Designing a minibinder for a PAS domain S-box protein

The surface covered by this binder joins a largely hydrophobic helix near the target's N terminus to the face of a neighboring β-sheet, with charged residues around the rim. The target is a PAS domain S-box protein from Flavobacteriaceae bacterium HL-DH10, possibly a single domain of it, and the binder is an 81-residue protein of four helices. All structures here are computed, and the effects on binding are estimates drawn from them that no experiment has tested.

Target sequence: MFQQDQEIFNILLETVSEGVIIADSHQRIMETNTSAETIFGYTKKEFLNKKLNYLTPSNYHTSHSLYLKKLIQIGKRRKLGKALDIFALKKNGTIFPIEVELNPFTIHNKTYVMVVFKDVSEKKRLKKT

Starting binder: MKERERELARELLKQMGKTRTVLLEFIFEVKISLKRGFSLEEIKEDVKKNKPKWHKQVPKDREKVDKFIKDFFEVYELLQQ

Here is the predicted structure of the unmutated complex.
């Protein structure tokens, strides 16, 4: 029967081509969709309780964490990766370009960040030499 | 086959268009609230309080957001039966 309140979420979230990751105010990953899992090469279980920094090249970890703290404090949506290249790190060590939108939101005084992103490797590859 | 679930989800997906980020935020707020043990009634009240922020983000598509939220809860409640 229907009993799975997860079924509608799975259907809706799995048909979105963008990757989606939800992190808490300490940047710990709490939710992912299947697109995010495919793009990064992590299972949901491997994602959970990792921090967002784990998904960025290590030389950007400090600046990335500081930026996210400020984003959460201000509560403003931000889009990154269009004008300046932003990079992410797959489980297999591959560094790839992303376009990302950061969306802080609050539920009963707890703040989260929804990260919506696209792998733009193909778009960058199609640029002329 | 899960024909009714696909049809309902397909209808909801058609509404996601260019208001997609706002609607994804709504979907995850509901999902996270359920995981934290909030009742559906509490979640609906929180969503009502959050509508102004979503309307500001997509001022030309306020009615589409309101329709999606209404339709989402109708579908969700049908699936609970």
């Amino acid at each position: 029967m229907f009993q799975q309140d997860q079924e509608i979420f799975n259907i809706l979230l799995e048909t979105v081509s963008e990757g989606v990751i939800i992190a808490d105010s300490h940047q710990r990953i709490m939710e992912t969709n299947t697109s995010a899992e495919t793009i990064f090469g992590y299972t949901k279980k491997e994602f959970l309780n990792k921090k967002l920094n784990y998904l960025t090249p290590s030389n950007y970890h400090t600046s990335h964490s500081l930026y996210l703290k400020k984003l959460i404090q201000i509560g403003k949506r931000r889009k990154l990766g269009k004008a300046l290249d932003i990079f992410a790190l797959k489980k297999n060590g591959t560094i790839f370009p992303i376009e990302v939108e950061l969306n802080p939101f609050t539920i009963h005084n707890k703040t989260y960040v929804m990260v919506v992103f696209k792998d733009v490797s193909e778009k960058k590859r199609l640029k002329k030499t | 086959m899960k024909e009714r679930e696909r049809e309902l989800a397909r209808e909801l997906l058609k509404q996601m268009g260019k208001t997609r980020t706002v609607l994804l935020e709504f979907i995850f707020e509901v999902k996270i609230s359920l995981k934290r043990g909030f009742s559906l009634e509490e979640i609906k009240e929180d969503v009502k309080k959050n509508k102004p922020k979503w309307h500001k983000q997509v001022p030309k598509d306020r009615e589409k957001v309101d329709k999606f939220i209404k339709d989402f809860f109708e579908v969700y409640e049908l699936l609970q039966q």

Each mutant is made from, and compared with, the incumbent, meaning the best design so far.

1. Q: What do A9T, I32M, Y76K and L79R do together? A: They are predicted to impair binding, so the starting design stays. Binder Ile32 rests against target Phe105, Ile107 and Tyr112, whereas Met32 meets target Met30 instead. Binder Arg79 gives up the leucine's contact with target Ile8, Thr9 stays on target Ile11, and Lys76 forms a salt bridge with target Asp5. The whole binder also shifts. Lost hydrophobic packing is a plausible cause, though no single change can be blamed.

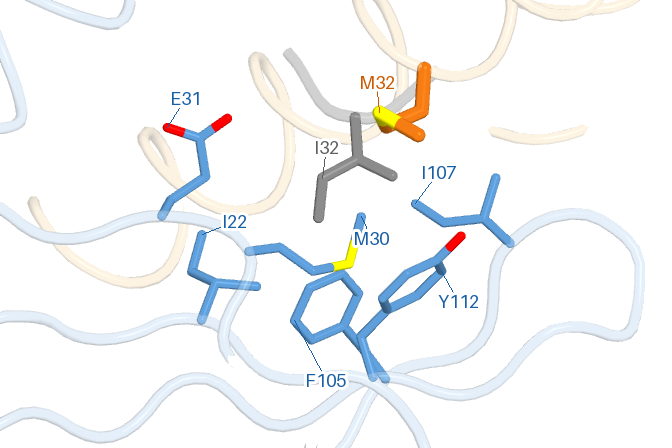
I32M near target Met30, Phe105, Ile107 and Tyr112, with the old side chain in gray, the new one in orange and target residues in blue. Dashes in these pictures mark polar contacts in a single prediction; the text goes by what most predictions agree on, which may be fewer bonds.

2. Q: How does K31R fare? A: It is predicted to be tolerated, without gain, and is not kept. Like the lysine, binder Arg31 lies against target Phe9 and pairs with target Glu31. It adds a hydrogen bond to target Asn10, while binder Ile27 parts from target Leu12 and Leu13. Either long, positive side chain seems to serve.

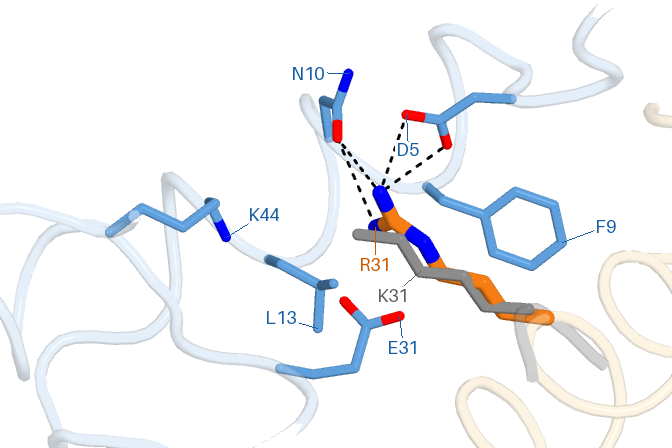
K31R with target Phe9, Asn10 and Glu31.

3. Q: What follows from R4S, in the first helix? A: The predicted effect is negative, and the incumbent stands. Neither side chain has a steady contact with the target, so direct contacts do not explain this. Elsewhere, binder Phe28 trades target Leu13 for Phe105, Ile107 and Tyr112.

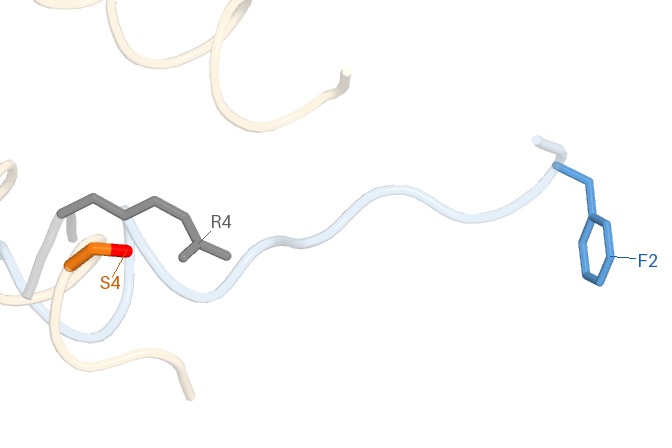
R4S with target Phe2.

4. Q: What happens with F28S and D46A? A: The pair is predicted to weaken binding and is dropped. Binder Phe28 spans target Leu13, Val20, Ile22 and Glu31, while the small, polar serine meets target Ile22 and Phe105. Binder Ala46 loses the aspartate's hydrogen bond to target His108. Either a hydroxyl in an oily patch or the missing bond could be responsible.

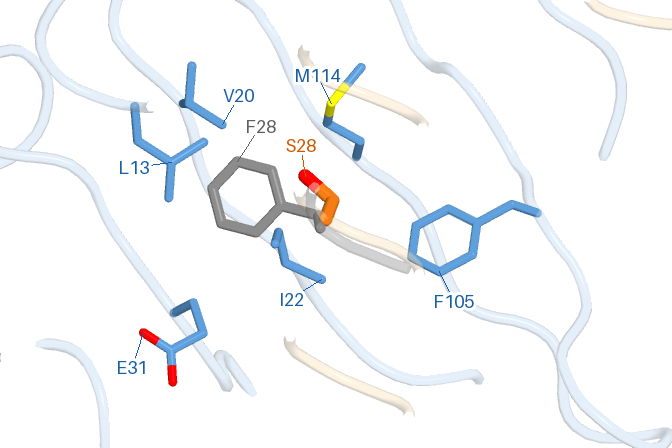
F28S among target Leu13, Val20, Ile22 and Phe105.

5. Q: How about K35R with F72I? A: This mutant is predicted to improve binding and becomes the incumbent. Binder Arg35 keeps the salt bridge to target Glu31, leans on that residue, and donates a hydrogen bond to the backbone of target Met30. Binder Ile72 holds target Phe9 but has less reach than phenylalanine toward target Ile8 and Leu12. Binder Glu5 also settles against target Ile8 and Ile11. Arginine's extra hydrogen bonding may help, but the changes are not tested apart.

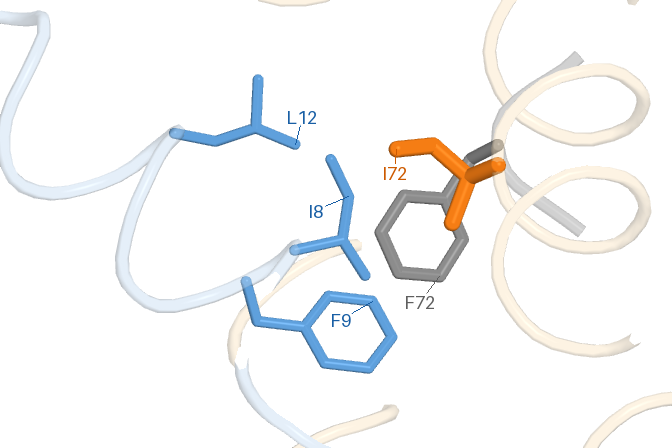
F72I beside target Ile8, Phe9 and Leu12.

6. Q: What does E25F do? A: Predicted binding is essentially unchanged, so the glutamate stays. Binder Glu25 touches target Phe105, and the phenylalanine extends to target Asn103 and Met114 as well. Covering more of the sheet brings no evident benefit here.

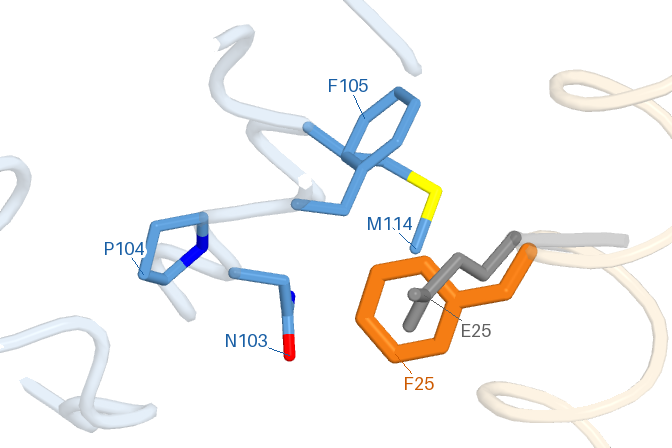
E25F with target Asn103, Phe105 and Met114.

7. Q: What comes of combining E29W, R35K, R62K and I72F? A: The predicted effect is neutral, and none is carried forward. Binder Trp29 covers target Phe105 and Thr106 in addition to Ile107, and binder Phe72 regains target Leu12. Binder Lys35, however, loses the bond to the backbone of target Met30, while position 62 has no steady contact either way. Gains and losses may cancel.

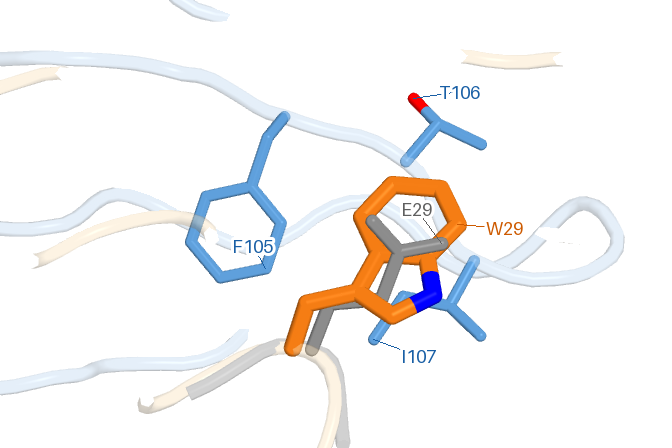
E29W with target Phe105, Thr106 and Ile107.

8. Q: How do R36M, D46S, F68Y and Y76E fare? A: They are predicted to be severely damaging and are discarded. Binder Arg36 hydrogen bonds to target Tyr112 and the backbone of Ile107, which methionine cannot reproduce. Binder Ser46 loses the bond to target His108, although binder Ser33 picks one up. Binder Glu76 loses contact with the like-charged target Asp5, and position 68 still only grazes target Leu12. Weaker polar anchoring around the target's His108 loop probably contributes.

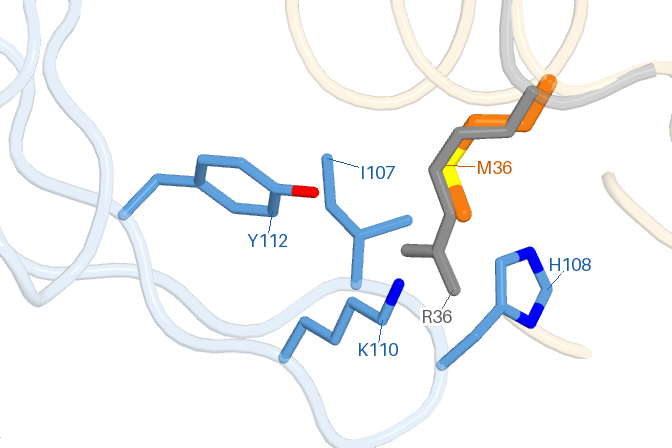
R36M near target Ile107, His108, Lys110 and Tyr112.

9. Q: What is the effect of L8I with S33M? A: Binding is predicted to weaken sharply, and the incumbent remains. Binder Ile8 loses the leucine's faint contact with target Ile8 and Leu12, while Met33 sits more fully against target Ile107 than serine does. Contacts along the binder's first helix rearrange, with binder Leu12 leaving target Leu12. That disturbance may matter, but the local contacts hardly explain so large a loss.

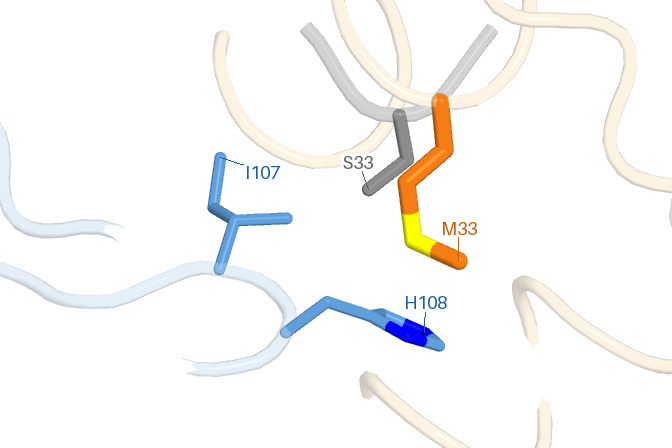
S33M beside target Ile107 and His108.

10. Q: What does the charge reversal E29R do? A: It is predicted to strengthen binding greatly, making this mutant the incumbent. Binder Arg29 keeps the glutamate's contact with target Ile107 and adds a hydrogen bond to the backbone of target Thr106. Arginine can donate to a backbone carbonyl, as glutamate cannot, which likely underlies the gain. It comes even though binder Asp46 loses its bond to target His108.

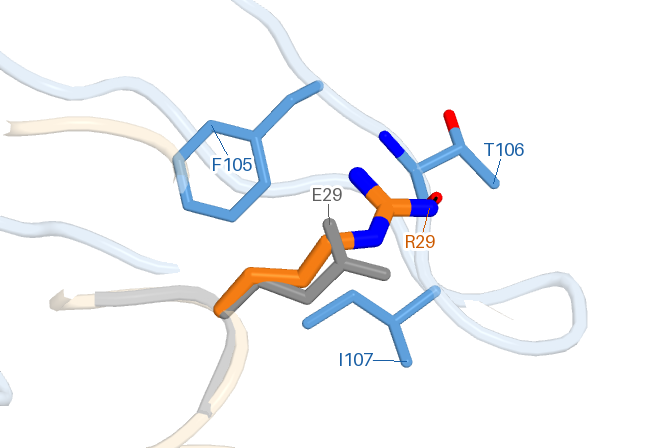
E29R with target Phe105, Thr106 and Ile107.

11. Q: And Q80R, near the binder's C terminus? A: The change is predicted to be tolerated but no better, and is left behind. Binder Gln80 hydrogen bonds to target Asp5, whereas arginine simply rests against it. Opposite charges do not guarantee a salt bridge.

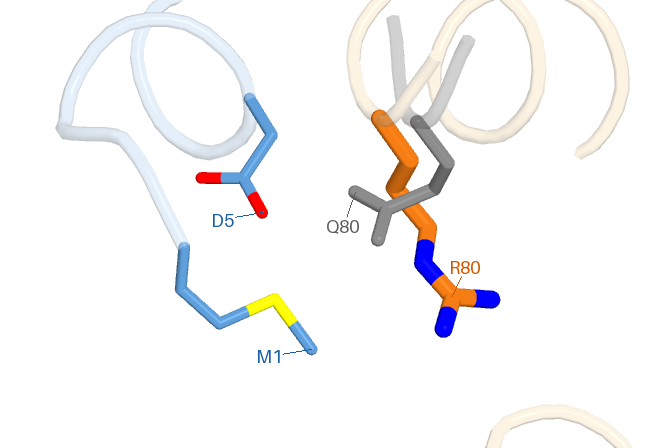
Q80R with target Met1 and Asp5.

12. Q: How does K53E fare? A: Predicted binding holds about level, and the lysine is retained. Binder Lys53 only brushes target Pro104 and Phe105, and glutamate makes no lasting contact, suggesting that charge matters little at this fringe.

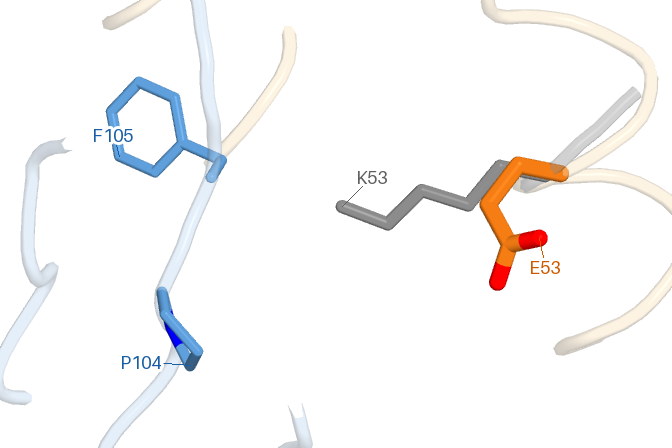
K53E near target Pro104 and Phe105.

13. Q: What happens with F38L, in a binder loop? A: It is predicted to impair binding and is not adopted. Binder Phe38 lies against target His108, which leucine scarcely reaches. The broad, flat ring appears to be the better partner for histidine.

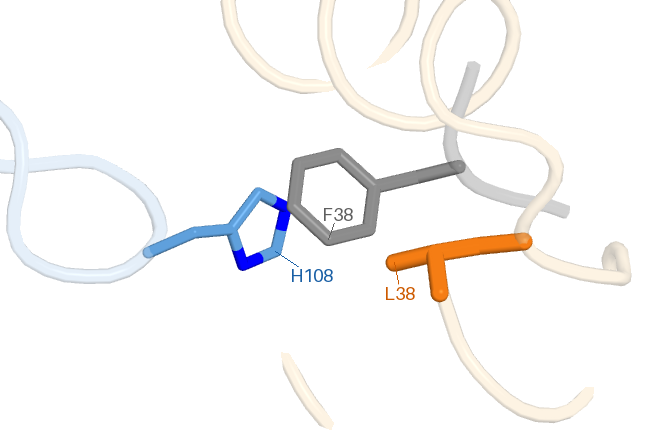
F38L beside target His108.

14. Q: What does E25W do? A: The predicted effect is negative, so binder Glu25 stays. Tryptophan adds target Asn103 and Met114 to the Phe105 contact, just as the tolerated phenylalanine does, so those contacts do not explain the difference. Binder Glu5 loses target Ile11, hinting that the bulkier ring may alter how the binder sits.

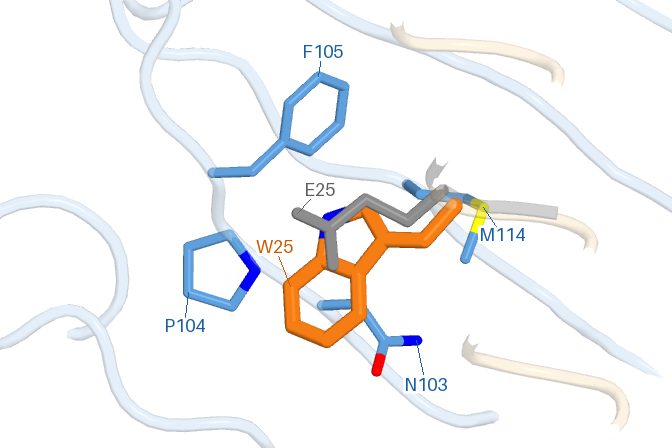
E25W with target Asn103, Phe105 and Met114.

15. Q: What comes of L12K with E25A? A: Together they are predicted to impair binding severely, and both are dropped. Binder Leu12 nestles against target Leu12 and Val16, whereas lysine finds no steady partner, and binder Glu5 and Ala9 also lose contacts with the target helix. Binder Ala25 gives up target Phe105. A charge facing the hydrophobic helix is a likely cause, though its share is not isolated.

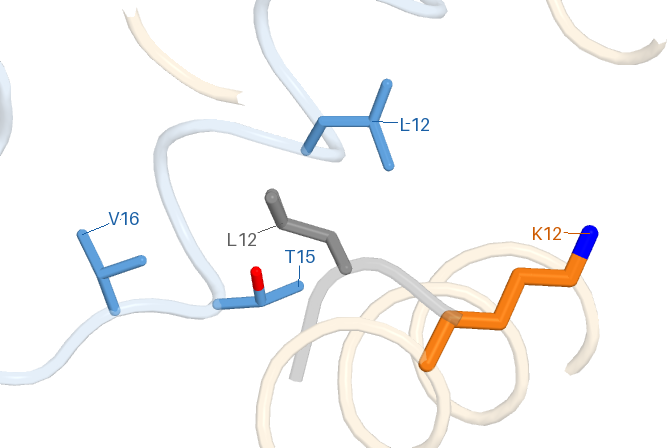
L12K with target Leu12, Thr15 and Val16.

16. Q: How about R36W with D46V? A: The predicted effect is strongly negative, and the incumbent holds. Binder Trp36 still touches target Lys110 and removes a like-charge pairing, but forfeits the hydrogen bonds to target Tyr112 and the Ile107 backbone. Binder position 46 makes only glancing contact before and after. This points toward the loss of Arg36, although both mutants that replace it also change position 46.

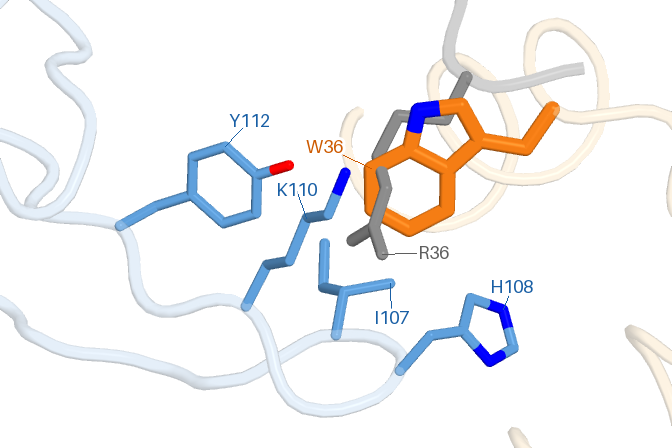
R36W near target Ile107, His108, Lys110 and Tyr112.

17. Q: What do F28V, D46E, I72F and Q80R do together? A: They are predicted to be advantageous, and all are carried forward. Binder Val28 keeps target Ile22 and Met114 and exchanges Leu13, Val20 and Glu31 for Phe105; unlike serine, it is nonpolar, which may suit the patch. The longer binder Glu46 reaches target His108, and Phe72 firms up contact with target Ile8, Phe9 and Leu12. Binder Arg80 loses the bond to target Asp5. The credit belongs to the set.

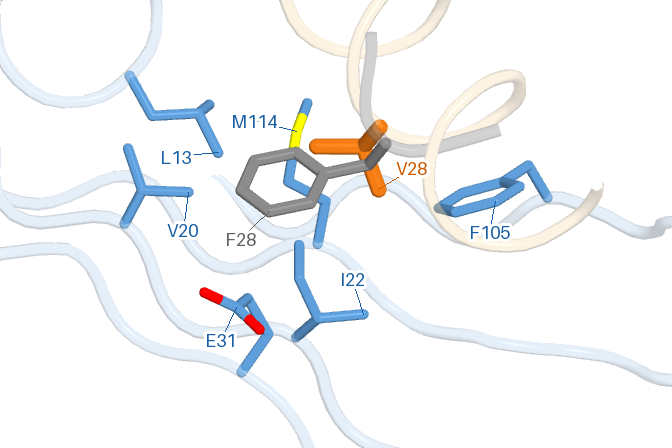
F28V among target Leu13, Ile22, Phe105 and Met114.

This last incumbent is the best design overall and is predicted to bind far better than the start, with a confidently modeled interface. It carries F28V, E29R, K35R, D46E and Q80R, with position 72 back at its original phenylalanine.

Final binder: MKERERELARELLKQMGKTRTVLLEFIVRVKISLRRGFSLEEIKEEVKKNKPKWHKQVPKDREKVDKFIKDFFEVYELLRQ

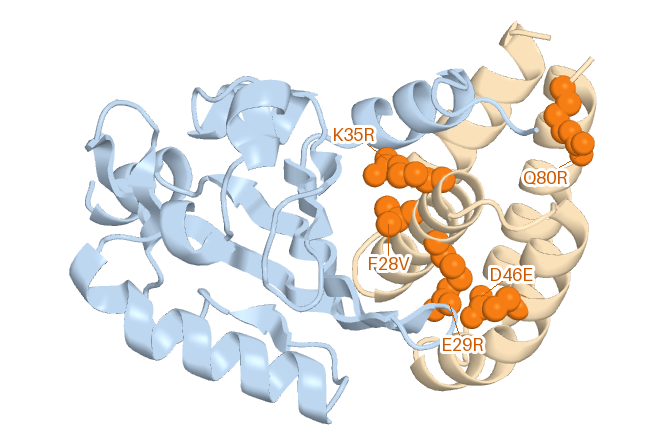
The final complex, with the target in pale blue, the binder in pale orange and side chains that differ from the start as orange spheres.

Against this target, the predictions favor a hydrophobic center bordered by hydrogen bond donors. Binder Leu12, Leu13, Ile27 and Phe72 cover the target's helical stretch from Ile8 to Val16, while binder Leu24, Val28 and Ile32 cover the sheet around target Ile22, Phe105, Ile107 and Met114. Position 28 appears to need a nonpolar side chain, though not a large one, and position 38 does better with phenylalanine than leucine against target His108.

At the border, they favor arginines that reach the target's backbone: binder Arg29 to Thr106, Arg35 to Met30 and Arg36 to Ile107. The evidence is clearest for Arg29, the only one tested alone. Binder position 31 accepts lysine or arginine opposite target Glu31.

The predictions argue against polar or charged residues in the hydrophobic center, against replacing binder Arg36 or Ile32, and against L8I with S33M, although these warnings come from combined changes. They also disfavor tryptophan at binder position 25, where more contact brings no reward, and serine at position 4, a reminder that a residue without steady target contact is not always free to change.